Engineer: How does a small helical binder hold a surface where arginines and lysines sit among leucines and tyrosines? The site belongs to a bacterial DUF4065 domain-containing protein.

Target: MENIMQVSAYIYNRYKAEFGQRIDEMKLHKLLYLAQRESFIQNDKPLFNATFYGWKYGPILKEIHGAYQNDSFAAAIPKEIIARLVPIIDKVFSDYAEKSSWSLSRLTHGEISWKNSRVGVPQAANSDNAIKTEDIRQDAIRVRERREMLNQYGLL

Starting minibinder, 81 residues: QLSEEMMKALIKEVAQNIDEIIGEVDDILDSDDEDAYKKIRKIVRKKFKKVVKKNNINITEKELDELVEAFIELLKKLAKQ

In silico complex, binder last:
Amino acid sequence: MENIMQVSAYIYNRYKAEFGQRIDEMKLHKLLYLAQRESFIQNDKPLFNATFYGWKYGPILKEIHGAYQNDSFAAAIPKEIIARLVPIIDKVFSDYAEKSSWSLSRLTHGEISWKNSRVGVPQAANSDNAIKTEDIRQDAIRVRERREMLNQYGLL
Amino acid sequence: QLSEEMMKALIKEVAQNIDEIIGEVDDILDSDDEDAYKKIRKIVRKKFKKVVKKNNINITEKELDELVEAFIELLKKLAKQ
Repeated sequence: MENIMQVSAYIYNRYKAEFGQRIDEMKLHKLLYLAQRESFIQNDKPLFNATFYGWKYGPILKEIHGAYQNDSFAAAIPKEIIARLVPIIDKVFSDYAEKSSWSLSRLTHGEISWKNSRVGVPQAANSDNAIKTEDIRQDAIRVRERREMLNQYGLL
Repeated sequence: QLSEEMMKALIKEVAQNIDEIIGEVDDILDSDDEDAYKKIRKIVRKKFKKVVKKNNINITEKELDELVEAFIELLKKLAKQ
């Protein structure tokens, strides 16, 4: 499993390089969630060991909030780590990086993982309920099957 | 006057946002409520109107309705799996 701060820094700096602007914090959290889900799609294993929480506007990582506020993403990342990240992050960027934070928020509201963390939580409230990693794996299965069906229909 | 090829291409382009669309409608796809169906149709229609406008495609209201209904059938198939 990879270090969450190195994965975050890779996404953060790659986004700035490709789009010419600092990634919005909300989008960073969503792309990290999608990277974890993509690791389950490609490798049937989590990419990193970190806990998402079921906030109103989607999954968030508490570790990243402080790092984002302090702009703490400058550390160089070893080439062998980047090589392991590339297959997952390329797919996440290709599919999702250009989408708005609003678009990504709506996407995550359809996830079993986020929905299960919201049970018993008022709609307008954030939740400190953890998102279960197994529920992210179940969402990954749904997405993989959806991709297979779309490909079978010639829609991919 | 859209060809079958063009109709499929428009469906394919809207399907690039399938994860977002499922996110918007997943809660109401389980509903037997006719108002839920109307909401789904409105969401999907808006997605197609954006794509048609972006690509400067002339489309009749009948053709737009056909695209929307075809996409709703796709969503139903994806939900059954």

Analyst: It has to accommodate charged and oily groups side by side. All structures and binding effects here are predicted from computer models, not measured.

Engineer: In the binder, Asp26 on helix 1 pairs with the target's Lys115 and Arg142, and Lys77 on helix 3 rests against its Tyr153. What do D26Y and K77M do?

Analyst: They are computed to be neutral, so the start remains the current lead. Tyr26 lies against Gly110 and Lys115 and hydrogen-bonds to Arg142, perhaps offsetting the lost salt bridges. Met77 still meets Tyr153.

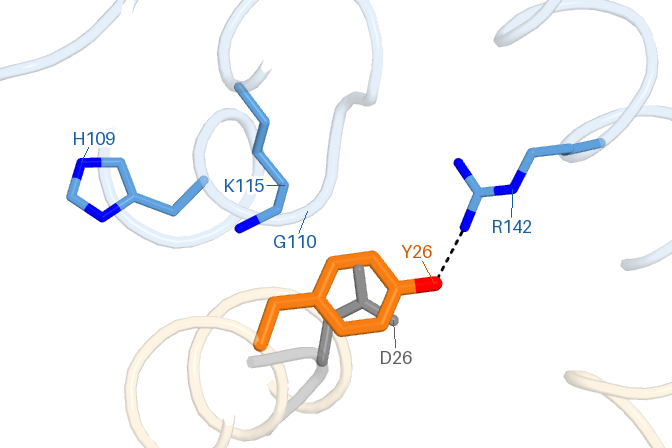
D26Y near His109, Gly110, Lys115 and Arg142, with the old side chain gray, the new one orange and target residues blue. Here and below, any dashes link polar atoms that lie close in one sampled model; the description keeps to bonds found in a majority of the models.

Engineer: What about K77P with L78I? Besides Lys77 on Tyr153, that replaces Leu78, which touches the target's Arg146 and Met149.

Analyst: The pair is expected to hurt. Ile78 keeps both partners, but Pro77 trades Tyr153 for Met149. Proline lacks a backbone NH and may disturb helix 3.

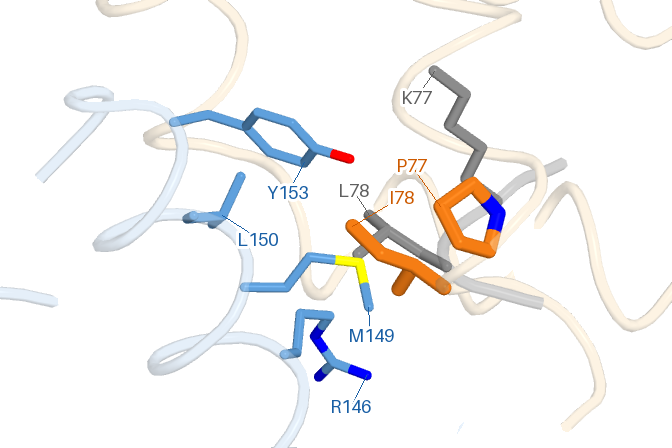
K77P and L78I near Arg146, Met149 and Tyr153.

Engineer: On helix 1, Ile18 contacts the target's Arg146, while Glu20 hydrogen-bonds to Ser103 and pairs with Arg106. How do I18K and E20Q fare?

Analyst: They are computed to be strongly unfavorable. No reliable binding arrangement emerges. Repulsion between Lys18 and the target's arginines is one possible cause.

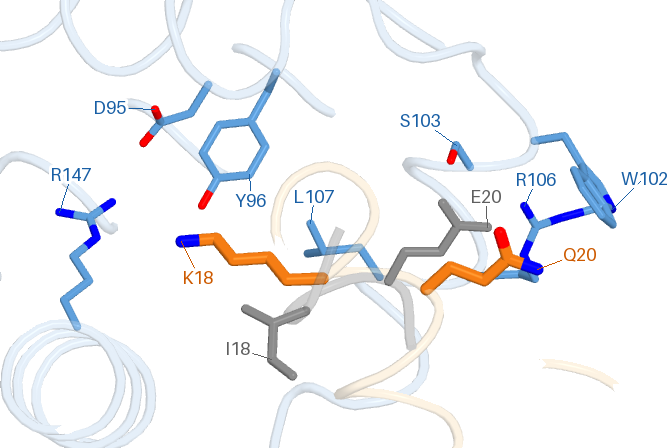
I18K and E20Q on the earlier pose, near Ser103, Arg106 and Arg147.

Engineer: And I11L with Q16A? The binder's Ile11 sits against Leu155, and Gln16 only grazes Lys99.

Analyst: Little change is expected. Leu11 keeps the Leu155 contact and Ala16 still grazes Lys99, so similar packing seems to serve.

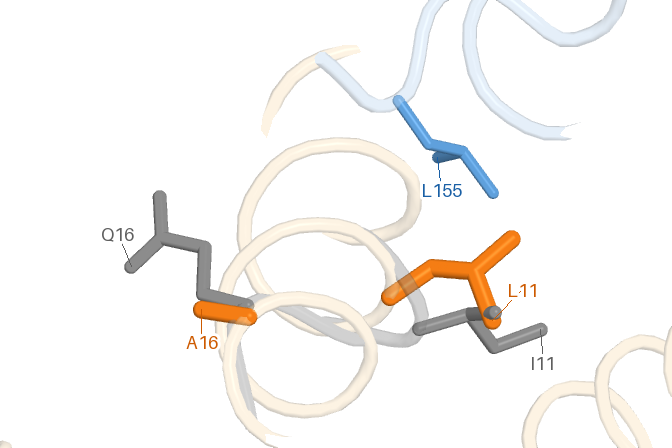
I11L and Q16A near Leu155.

Engineer: A15N and Q16V alter that same glutamine and the binder's Ala15, which has no consistent partner. What happens?

Analyst: This variant is expected to hurt badly, and its placement is uncertain. The old contacts don't explain why, though asparagine and valine both favor helices less than the residues they replace.

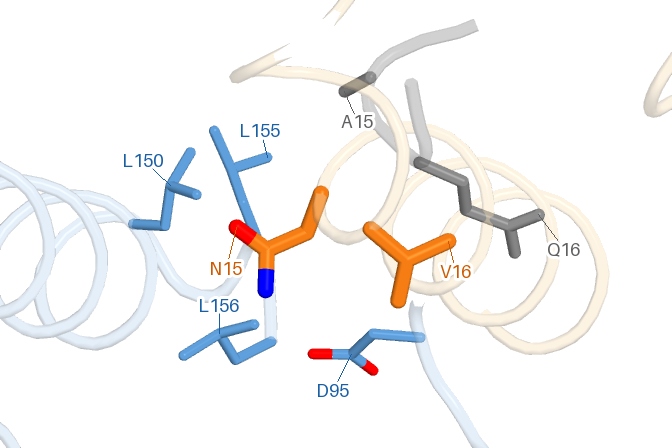
A15N and Q16V near Asp95, Leu150, Leu155 and Leu156.

Engineer: Take E20D with K77L, where Glu20 engages Ser103 and Arg106, and Lys77 leans on Tyr153.

Analyst: Together they are computed to be highly unfavorable. The shorter Asp20 keeps its Arg106 salt bridge but misses Ser103, and Leu77 touches Met149 instead of Tyr153. Either loss could matter.

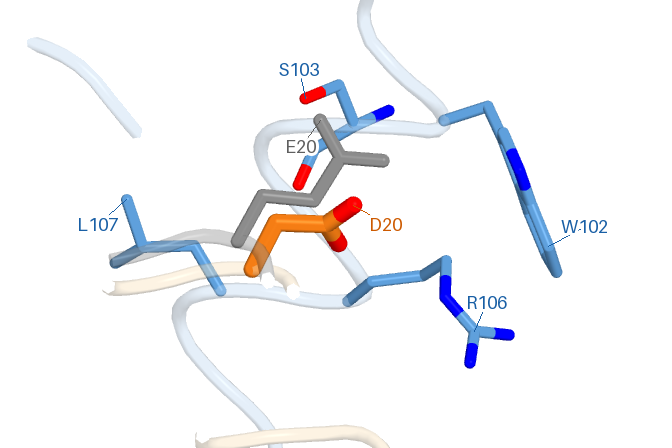
E20D near Ser103, Arg106 and Leu107.

Engineer: The binder's Glu24 pairs with Arg106, and its Leu74 nestles among Leu150, Tyr153 and Leu155. What comes of E24K and L74D?

Analyst: They are expected to hurt severely, leaving no dependable model of the complex. Both are plausible causes: lysine would face a like charge, and aspartate would put a charge into an oily patch.

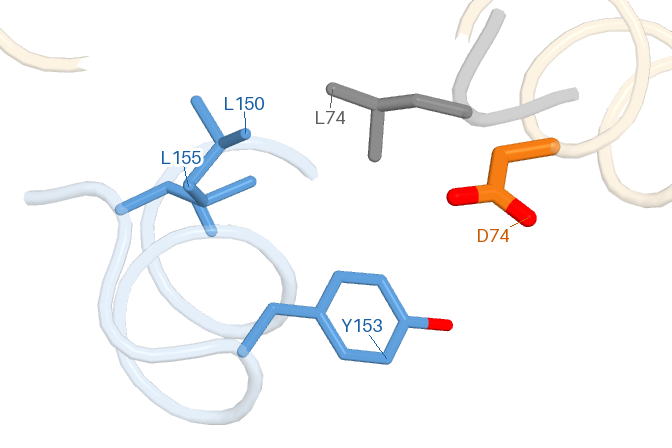
L74D on the earlier pose, near Leu150, Tyr153 and Leu155.

Engineer: Suppose that leucine becomes methionine, L74M, alongside Q81E at the binder's tip, where Gln81 touches Met149.

Analyst: That is computed to be very unfavorable. Met74 retains only Leu150, Glu81 stays on Met149, and Asp26 loses its Lys115 salt bridge. Leucine's branched shape may fit the patch better, though Q81E could contribute.

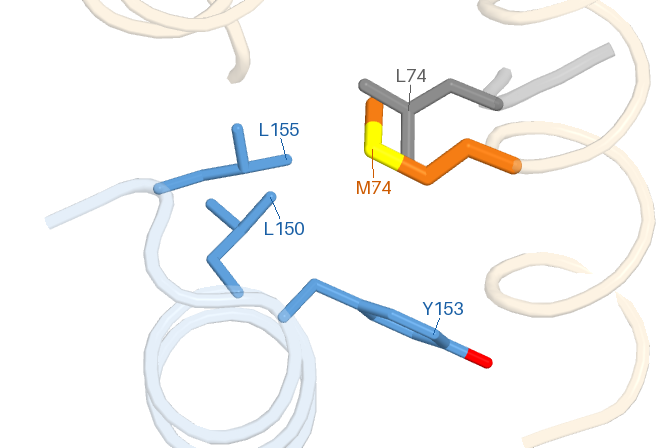
L74M near Leu150, Tyr153 and Leu155.

Engineer: How about D27E with L78I? The binder's Asp27 pairs with Lys115, and Leu78 contacts Arg146 and Met149.

Analyst: The computed effect is negligible. Glu27 hydrogen-bonds to His109, the binder's Asp30 takes up Lys115, and Ile78 keeps Arg146. Tolerance of isoleucine here points to proline as the likelier problem in the K77P variant.

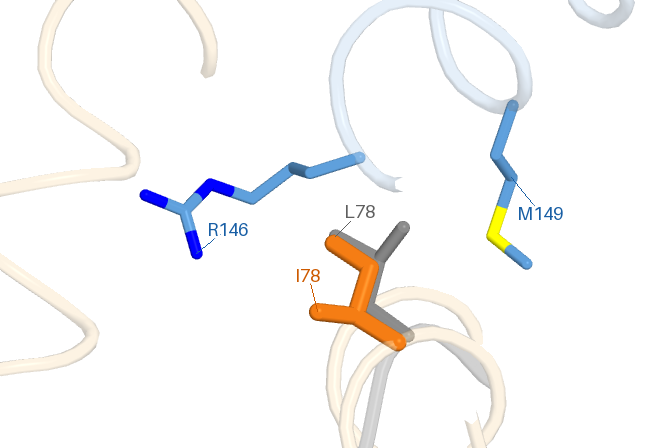
L78I near Arg146 and Met149.

Engineer: The binder's Asp19 bridges Arg37 and Arg146, hydrogen-bonds to Tyr96 and touches Leu107. Its neighbor Glu20 holds Ser103 and Arg106. What do D19E and E20V bring?

Analyst: They are computed to be favorable, and this variant becomes the current lead. Glu19 keeps those partners and adds packing against Tyr96, though it nears the target's Glu111. Val20 gives up Arg106 and settles against Ser103 and Leu107. Extra nonpolar contact may outweigh the lost salt bridges, which include ones from Asp26 and Asp27, but neither mutation can be credited alone.

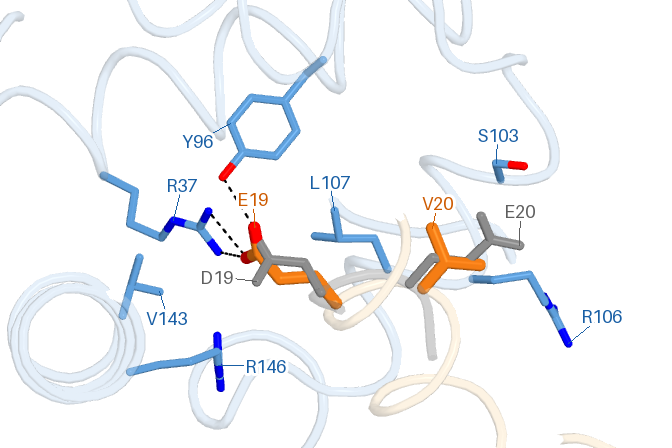
D19E and E20V near Arg37, Tyr96, Ser103, Leu107 and Arg146.

Engineer: In this lead, Ile18 brushes Arg146 and Leu150, while Gln81 touches Glu145 and hydrogen-bonds to the backbone of Arg142 and Arg146. What of I18L and Q81M?

Analyst: They are expected to make little difference. Leu18 skims Leu150, and Met81 lies along Glu145, Arg146 and Met149. Glu19 loses its Arg146 salt bridge, so gains and losses may cancel.

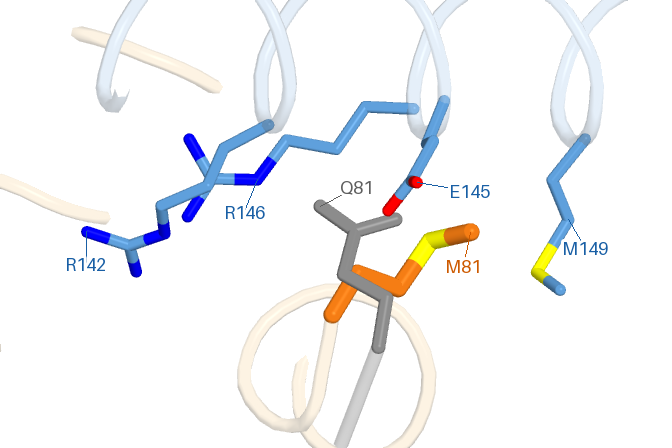
Q81M near Arg142, Glu145, Arg146 and Met149.

Engineer: Consider Q16L with E19R. Gln16 makes a backbone hydrogen bond with Lys99, and Glu19 links Arg37, Arg146 and Tyr96.

Analyst: This is expected to hurt greatly, and no trustworthy pose results. Arg19 would put a positive charge between two target arginines, the more obvious suspect.

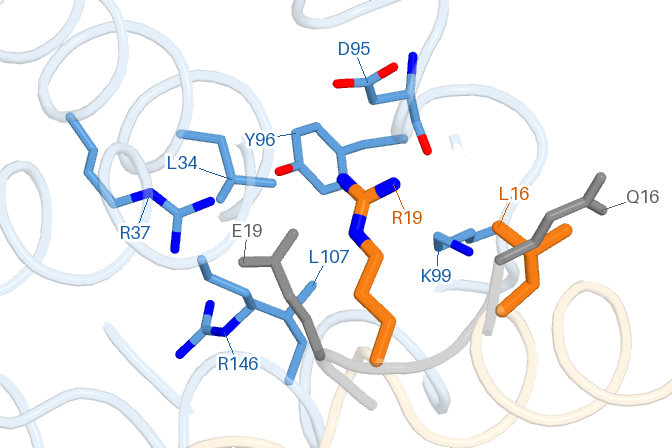
Q16L and E19R on the earlier pose, near Arg37, Tyr96, Lys99 and Arg146.

Engineer: And E19T with V20S? That replaces the same glutamate, plus the valine against Ser103 and Leu107.

Analyst: The variant is computed to be sharply unfavorable, with no clear docking position. Threonine cannot form the salt bridges and serine offers little nonpolar surface, which probably weakens the center of the interface.

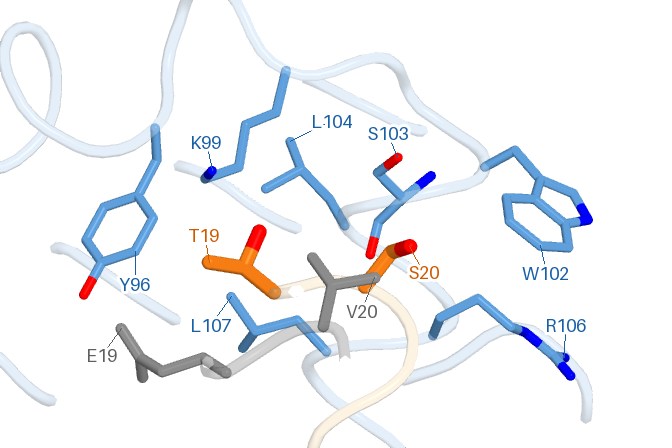
E19T and V20S on the earlier pose, near Tyr96, Ser103 and Leu107.

Engineer: The binder's Lys8 hydrogen-bonds to the Tyr153 backbone and touches Gly154 and Leu155. Leu78 still rests on Arg146 and Met149. What follows from K8Q and L78D?

Analyst: They are expected to help, and both carry into the current lead. Gln8 keeps only the hydrogen bond, while Asp78 forms a salt bridge with Arg146. Elsewhere, Ile18 gains Leu150, and Leu74 trades Leu150 for Met149. A second acid on Arg146 is an appealing explanation, but removing the lysine's charge could also count.

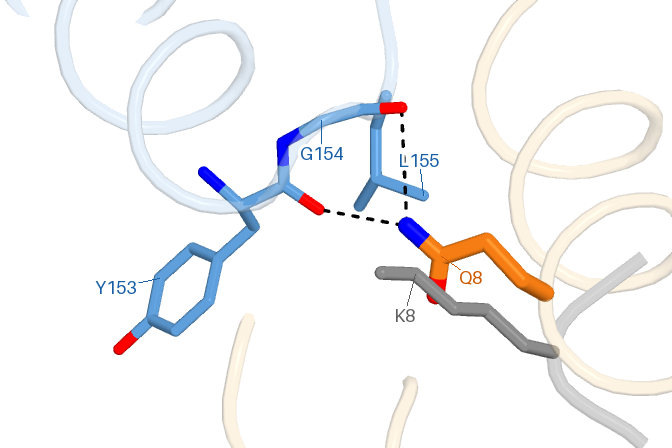
K8Q near Tyr153, Gly154 and Leu155.

Engineer: Now Glu24 lies against Arg106, and Asp26 touches Gly110 and pairs with Lys115. How do E24R and D26K compare?

Analyst: They are computed to be heavily unfavorable, and the binder cannot be placed with confidence. Both would set positive charges beside positive target residues, so repulsion is likely.

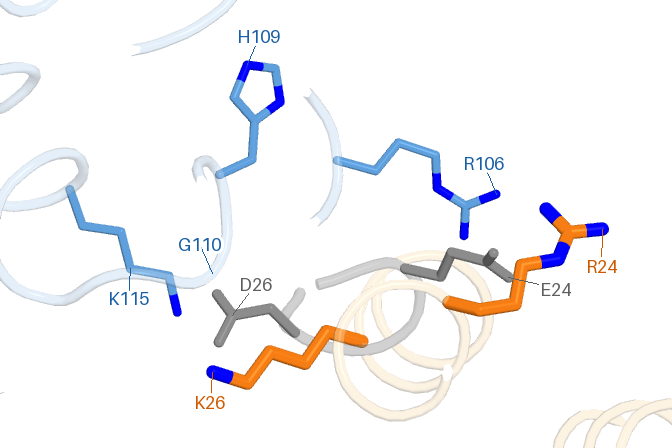
E24R and D26K near Arg106, Gly110 and Lys115.

Engineer: What about V20E with E24M, replacing the valine on Ser103 and Leu107 and the glutamate on Arg106?

Analyst: The pair is computed to be roughly neutral, so the current lead stays. Glu20 regains its Ser103 hydrogen bond and Arg106 salt bridge, and Met24 lies against Arg106. Apparently valine is not essential, and position 24 can do without an acid in this setting.

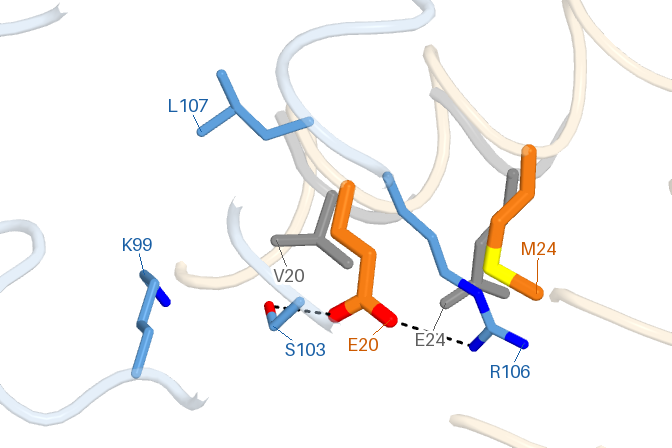
V20E and E24M near Ser103, Arg106 and Leu107.

Engineer: Which design comes out best overall?

Analyst: The one carrying K8Q, D19E, E20V and L78D. It is computed to be far more favorable than the start, with a confidently modelled interface.

Final sequence: QLSEEMMQALIKEVAQNIEVIIGEVDDILDSDDEDAYKKIRKIVRKKFKKVVKKNNINITEKELDELVEAFIELLKKDAKQ

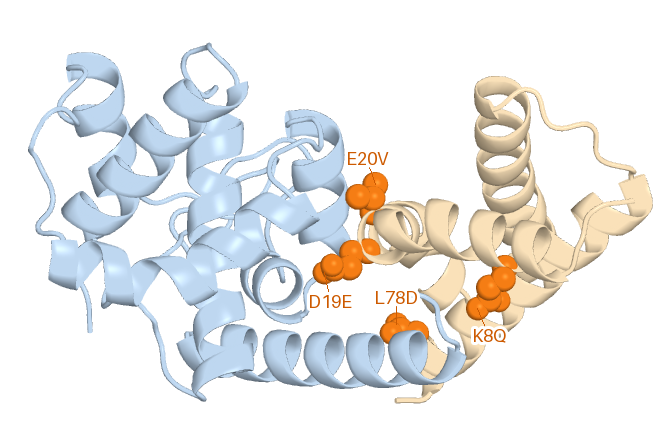
The final complex, with the target pale blue, the binder pale orange and side chains that differ from the start as orange spheres.

Engineer: So what does this target want from a binder?

Analyst: The predictions favor acids facing its positive residues: glutamate at binder position 19 for Arg37 and Arg146, aspartate at 78 for Arg146, and Asp26 and Asp30 near Lys115. Position 20 suits valine or glutamate, both of which reach Ser103. The target's nonpolar end favors leucine at 74, isoleucine or leucine at 11, and lysine or methionine at 77 against Tyr153, with Gln8 bonding to that tyrosine's backbone.

The predictions argue against positive charges at 18, 19, 24 and 26, small polar residues at 19 and 20, replacing Leu74, and helix-weakening residues at 15, 16 and 77. Because mutations come in pairs, each single-position preference remains an inference.